The target was a DUF1918 domain-containing protein, or possibly a single domain of it. Its binding site was built mainly from beta strands and their adjoining loops, and the binder was an antibody Fv.

Target sequence: MEAVELKQTIQLAVGDTLVSATGSVYEITKLARVGRGIRVHYVTEAGHAGRFTAAPDAVTRVRRSGSLQAA

Starting heavy and light chains: VH: QVQLQQSGPRLVRPSQTLSLTCAISGDSISLLFAAWSWIRQSPSRGLEWLGRTYYSSRWYNDYAVSVKSRITVNPDTSRNQFTLQLNSVTPEDTALYYCARVELEFPSMDPTPVDYWGQGTLVTVSS VL: QSALTQPASVSGSPGQSITISCTGTSSDIGSHNYVNWYQQHPDKAPKVLLYEVSKRPSGVSSRFSGSKSGNTASLTISGLQAEDQADYHCSSYASDGSLVFGGGTKLTVL

The site combined aromatic residues (Tyr26, Tyr42, Phe52) with a stretch from Thr53 to Arg61 that included the acidic Asp57. Binder residues are labelled heavy or light and numbered sequentially along each chain, not by an antibody scheme. All structures and binding effects described here were computed, and none was measured in a laboratory. Each mutant was made from and compared with the current lead, initially the starting design.

The first mutant changed heavy phenylalanine 33 to proline in CDR-H1, where the ring had rested against target Phe52. Predicted binding was severely impaired. The mutant could not be placed reliably on the target, probably because proline removed an aromatic contact and constrained the backbone.

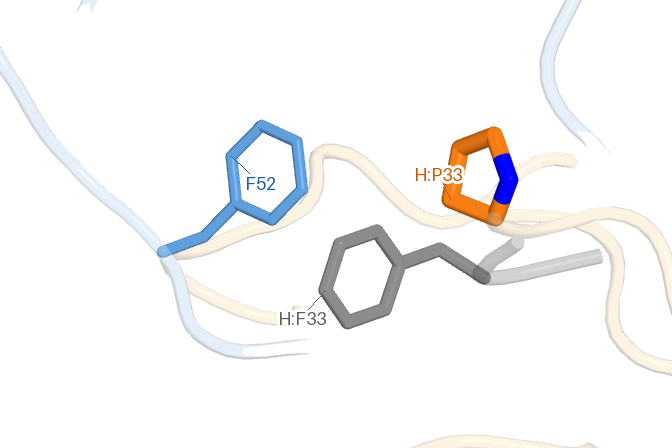
Heavy phenylalanine 33 to proline is overlaid on the earlier pose, with the old side chain gray, the new one orange and target Phe52 blue. Each close-up shows one of several predicted models, with close polar atoms joined by dashes; some don't hold up in repeat predictions, and the text doesn't count them.

Heavy arginine 101 to tryptophan, in CDR-H3, replaced a positive charge lying near target Arg61. The computed outcome, relative to the current lead, was a loss. No dependable binding mode emerged, so the cause was unclear, but the bulky indole may have cost more than any relief of charge repulsion returned.

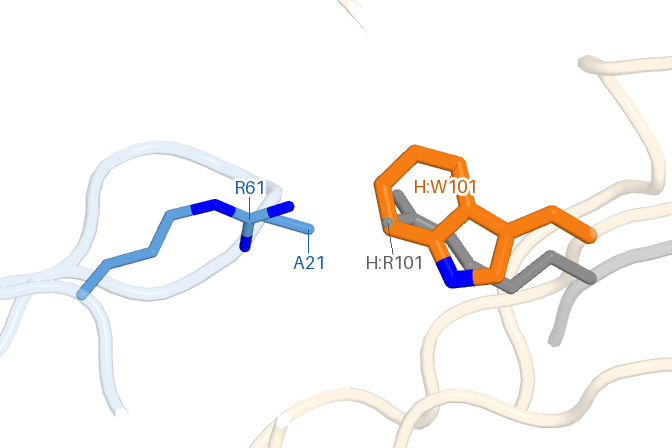
Heavy arginine 101 to tryptophan is shown with target Ala21 and Arg61.

Heavy aspartate 115 to methionine altered a CDR-H3 residue that only grazed target Ala21. With it installed, the antibody was predicted to be an equivalent binder, and the current lead stayed. Methionine found no lasting contact, and heavy Glu103 lost its salt bridge to target Arg61, suggesting that this bridge was dispensable.

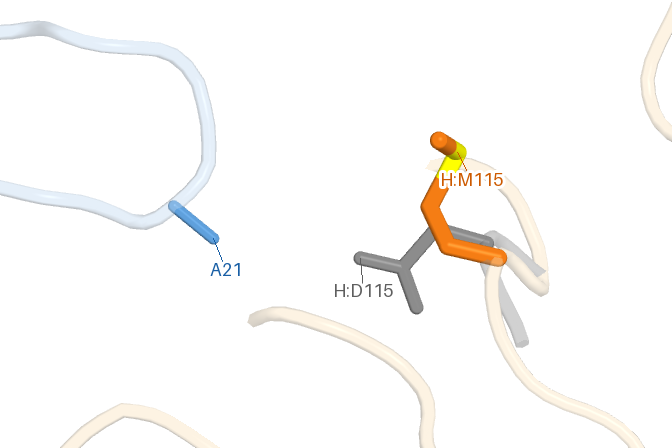
Heavy aspartate 115 to methionine is shown with target Ala21.

Heavy leucine 31 to glutamine changed a CDR-H1 side chain that lay against target Arg61. Taken on its own, it appeared to disfavor modelled binding. The complex was uncertain, but a polar amide may be a poorer partner than leucine for the hydrocarbon stem of arginine.

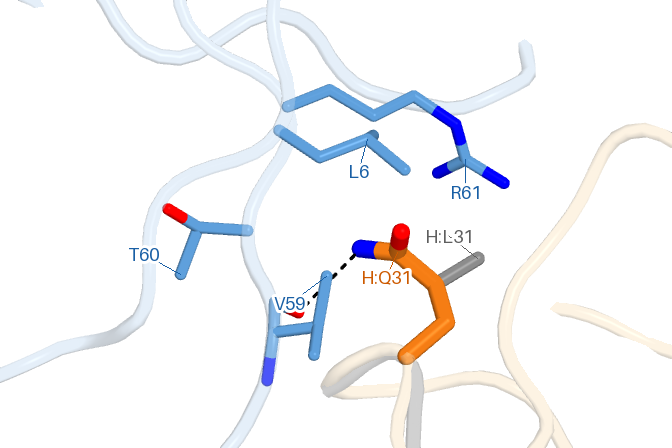
Heavy leucine 31 to glutamine is shown with target Val59, Thr60 and Arg61.

Next came heavy leucine 32 to lysine. The leucine nestled among target Phe52, Ala54 and Thr60, while its backbone hydrogen-bonded to that of target Val59. In the prediction, the replacement seemed to hurt binding badly. No reliable complex resulted, plausibly because burying a charge in a largely nonpolar hollow is costly.

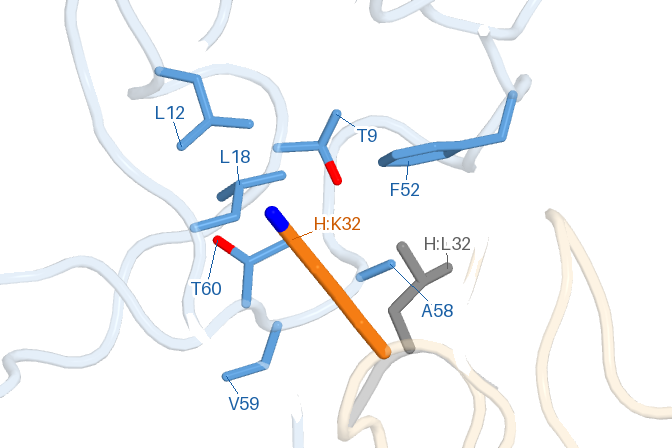
Heavy leucine 32 to lysine is overlaid on the earlier pose near target Phe52, Val59 and Thr60.

Heavy leucine 32 to threonine shortened the same side chain beside target Phe52. Of the two designs, the better predicted binder was the current lead, by far. The mutant's placement was unresolved; threonine, polar and branched close to the backbone, probably could not fill the space leucine had occupied.

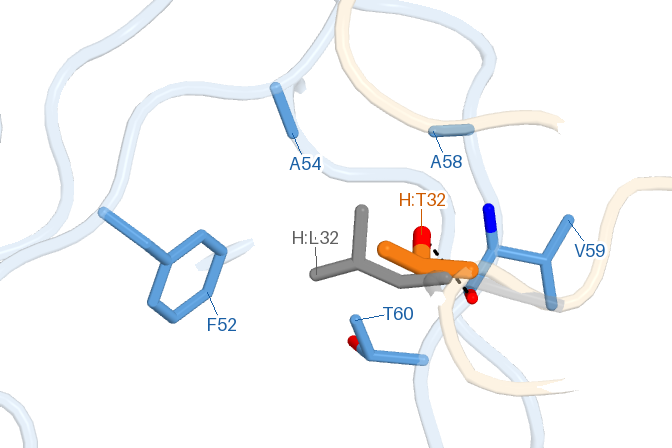
Heavy leucine 32 to threonine is shown with target Phe52, Ala54 and Thr60.

Heavy leucine 32 to phenylalanine put a ring where leucine had met target Phe52, Ala54 and Thr60. Modelled binding was greatly impaired, and no trustworthy contacts could be assigned. Since both residues are hydrophobic, the likely difficulty was the size and flat shape of the ring.

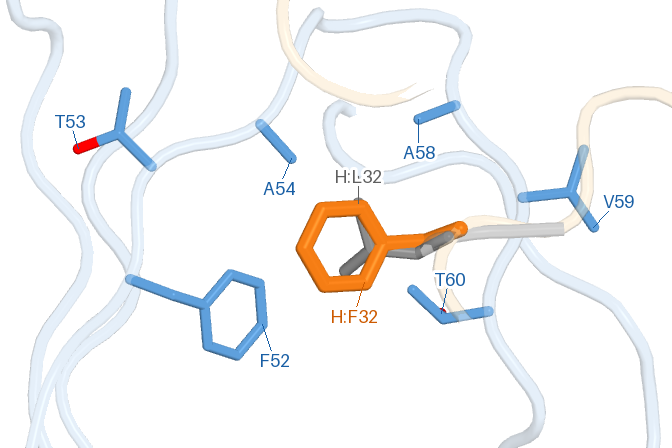
Heavy leucine 32 to phenylalanine is shown with target Phe52, Ala54 and Thr60.

Heavy leucine 31 to glutamate introduced a negative charge at the position touching target Arg61. Against the current lead, the computed outcome was a large loss. Although opposite charges can pair, no convincing complex formed. Together with the glutamine result, this suggested that nonpolar contact mattered more here than a possible salt bridge.

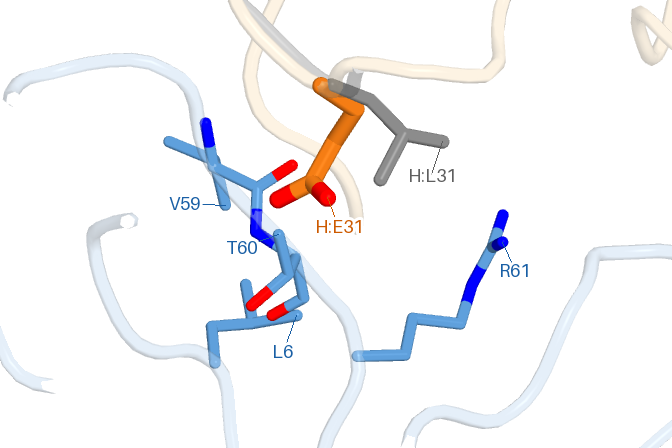
Heavy leucine 31 to glutamate is overlaid on the earlier pose near target Val59, Thr60 and Arg61.

Heavy leucine 32 to tyrosine exchanged the aliphatic contact with target Phe52, Ala54 and Thr60 for a phenol. So modified, the antibody was expected to be a far inferior binder. Its position on the target was uncertain. As with phenylalanine, the ring probably fitted poorly, and the hydroxyl offered no apparent compensation.

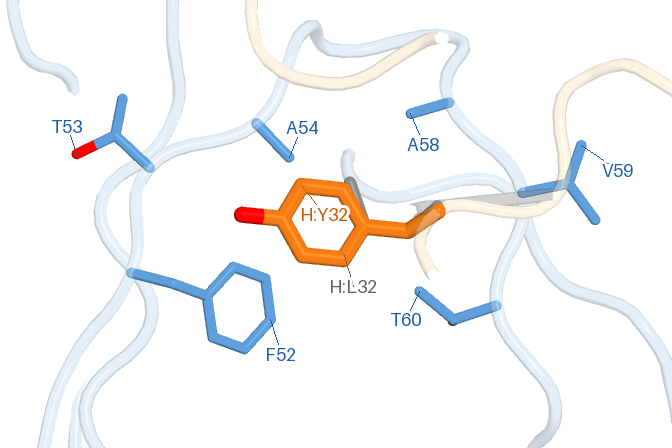
Heavy leucine 32 to tyrosine is shown with target Phe52, Ala54 and Thr60.

Heavy proline 113 to leucine changed a CDR-H3 residue with no consistent target contact. By itself, the replacement appeared to favor predicted binding strongly, and this mutant became the current lead. Leucine reached target Thr22, while heavy Phe33 gained contact with target Leu18 and heavy Glu103 with target Ser20.

Other interactions disappeared: the salt bridge from heavy Asp27 to target Arg61, the hydrogen bond from heavy Glu105 to target Thr22, and the close contact of heavy Pro107 with target Tyr42. Besides adding nonpolar surface, the replacement may have freed the loop to settle differently.

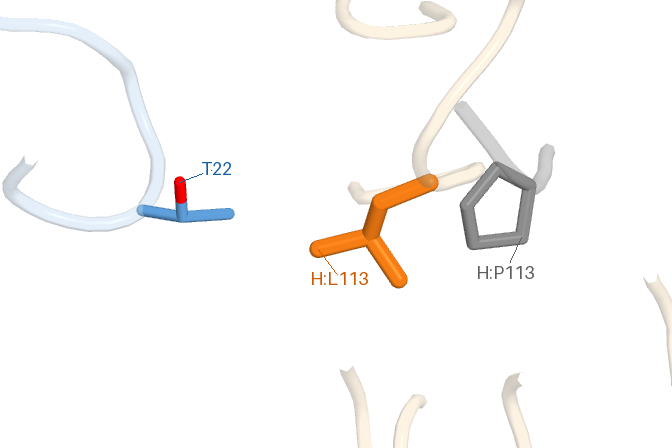
Heavy proline 113 to leucine is shown with target Thr22.

Heavy serine 30 to threonine added a methyl group to a CDR-H1 residue that shared a backbone hydrogen bond with target Val59. It seemed to help computed binding and was carried forward. The bond persisted and no new contact explained the gain, although threonine's preference for extended backbone conformations may have steadied the pairing.

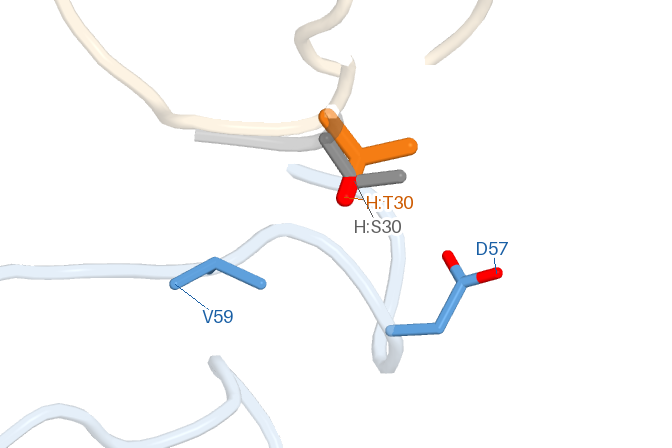
Heavy serine 30 to threonine is shown with target Asp57 and Val59.

Heavy proline 107 to glycine removed a CDR-H3 ring that now only brushed target Tyr42 and Arg51. Of the pair, the better predicted binder was the mutant, which became the current lead. Glycine remained just as marginal a contact, but heavy Leu32 gained contact with target Ala58, and heavy Ser57 lost a backbone hydrogen bond to target Thr53. Added flexibility perhaps allowed the interface to shift.

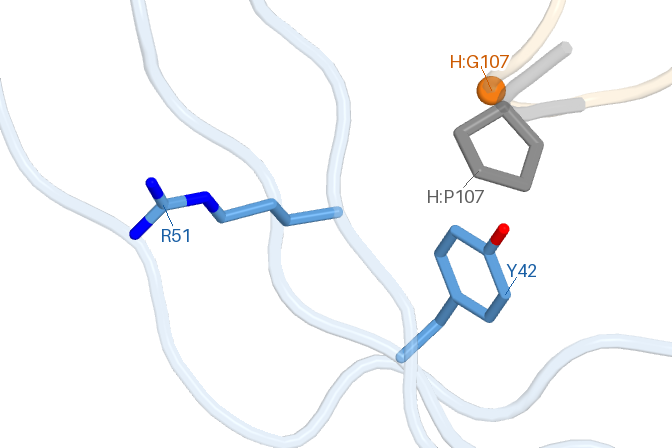
Heavy proline 107 to glycine is shown with target Tyr42 and Arg51.

Heavy serine 28 to leucine enlarged a CDR-H1 residue in glancing contact with target Val59. Predicted binding was preserved, and the replacement was not retained. Heavy Leu28 and Leu32 both settled against target Val59, and heavy Ser57 regained its backbone bond to target Thr53. These added contacts brought no evident net benefit.

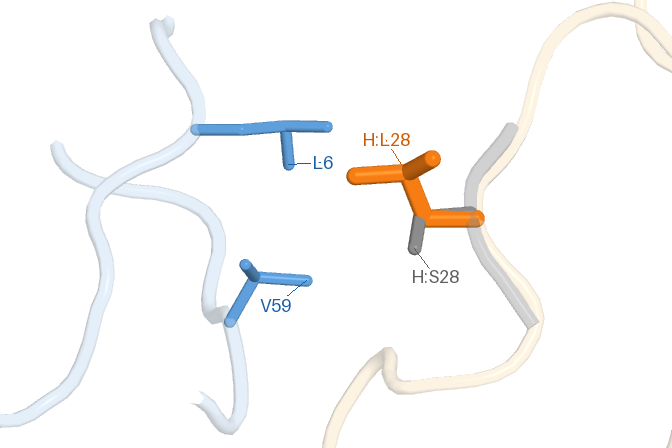
Heavy serine 28 to leucine is shown with target Leu6 and Val59.

Heavy threonine 30 to aspartate placed an acid on the residue whose backbone paired with target Val59. The modelled outcome, compared with the current lead, was a loss. That pairing survived, and heavy Phe106 gained a backbone hydrogen bond to target Tyr42, but the new carboxylate lay near target Asp57. Repulsion between the acids was the likely cause.

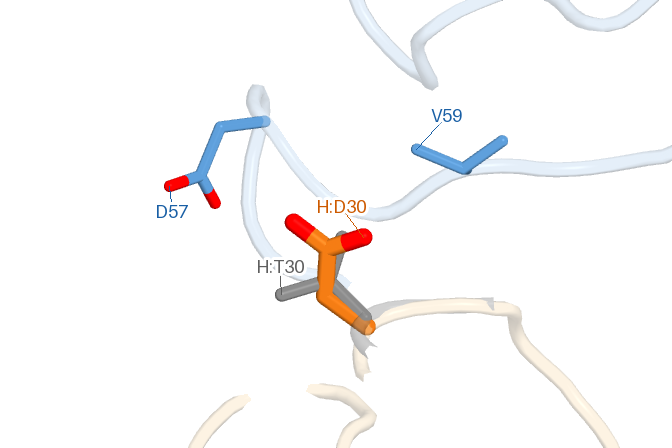
Heavy threonine 30 to aspartate is shown with target Asp57 and Val59.

Heavy leucine 32 to serine trimmed the side chain now surrounded by target Phe52, Ala54, Ala58 and Thr60. With serine installed, the antibody was predicted to be a much weaker binder. No well-defined complex remained. Like threonine, serine presumably left the hollow underfilled.

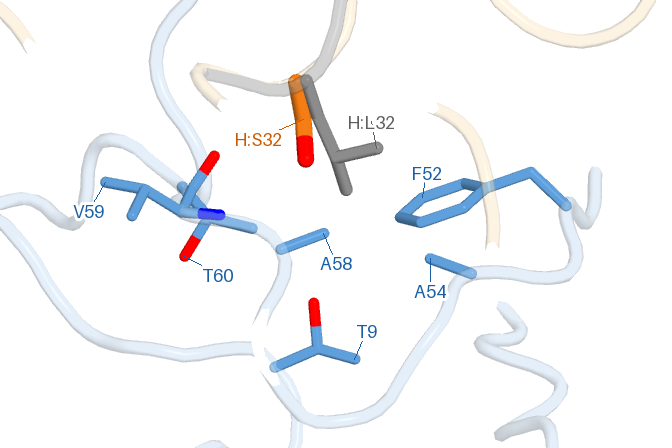
Heavy leucine 32 to serine is overlaid on the earlier pose near target Phe52, Ala54, Ala58 and Thr60.

Heavy phenylalanine 33 to tyrosine added a hydroxyl to the ring touching target Phe52. Considered alone, it appeared to disfavor computed binding. The ring still met Phe52, so the contacts did not explain the loss; the hydroxyl may have been shielded from water without gaining a partner.

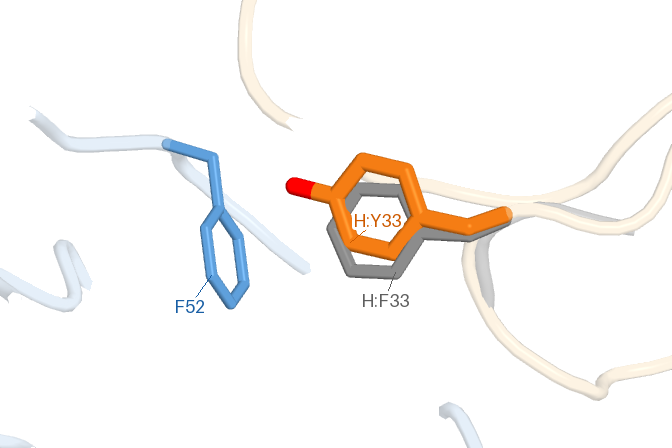
Heavy phenylalanine 33 to tyrosine is shown with target Phe52.

Heavy serine 57 to leucine enlarged a CDR-H2 residue resting on target Thr53. It seemed neutral for predicted binding and was not kept. Leucine touched both target Thr53 and Ala54, while heavy Ser56 lost its hydrogen bond to the Thr53 backbone, so the effects may have cancelled.

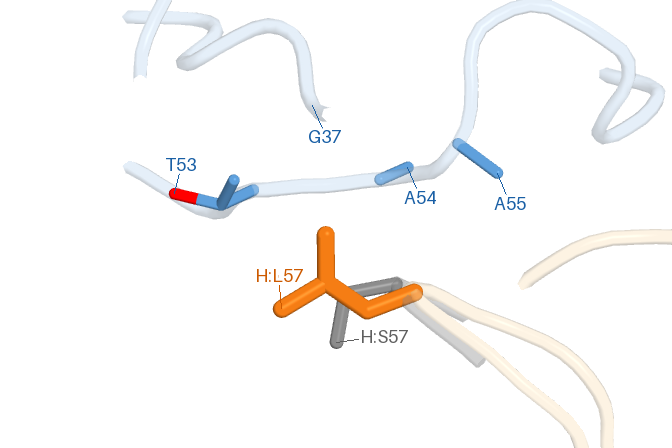
Heavy serine 57 to leucine is shown with target Thr53, Ala54 and Ala55.

The best design overall combined heavy proline 113 to leucine, heavy serine 30 to threonine and heavy proline 107 to glycine. It was predicted to bind far better than the starting design, with a confidently modelled interface.

Final heavy and light chains: VH: QVQLQQSGPRLVRPSQTLSLTCAISGDSITLLFAAWSWIRQSPSRGLEWLGRTYYSSRWYNDYAVSVKSRITVNPDTSRNQFTLQLNSVTPEDTALYYCARVELEFGSMDPTLVDYWGQGTLVTVSS VL: QSALTQPASVSGSPGQSITISCTGTSSDIGSHNYVNWYQQHPDKAPKVLLYEVSKRPSGVSSRFSGSKSGNTASLTISGLQAEDQADYHCSSYASDGSLVFGGGTKLTVL

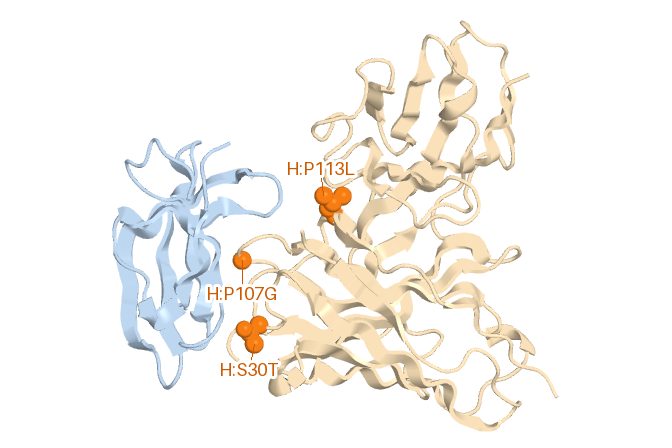
The final complex is shown with the target pale blue, the binder pale orange and the replaced side chains as orange spheres.

The predictions favored an interface centered on a hydrophobic run in CDR-H1. Heavy Leu31 lay along target Val59, Thr60 and Arg61, heavy Leu32 sat among target Phe52, Ala54, Ala58 and Thr60, and heavy Phe33 met target Phe52. Backbone hydrogen bonds from heavy Thr30 and Leu32 tied this run to target Val59.

Around it, heavy Tyr55 and Ser56 hydrogen-bonded to the target stretch from Thr53 to Asp57, and heavy Glu103 to target Ser20 and Ala21. Heavy Phe106 contacted the target's aromatic cluster, and light Tyr51 touched target Thr22. These positions were never varied, so their preferences remained untested. Elsewhere in CDR-H3, the predictions preferred leucine at heavy 113 and glycine at heavy 107 to the original prolines.

They disfavored an acid at heavy 30, polar or acidic residues at heavy 31, proline or tyrosine at heavy 33, and tryptophan at heavy 101. Most consistently, they favored keeping leucine at heavy 32, where small polar, charged and aromatic replacements all fared far worse.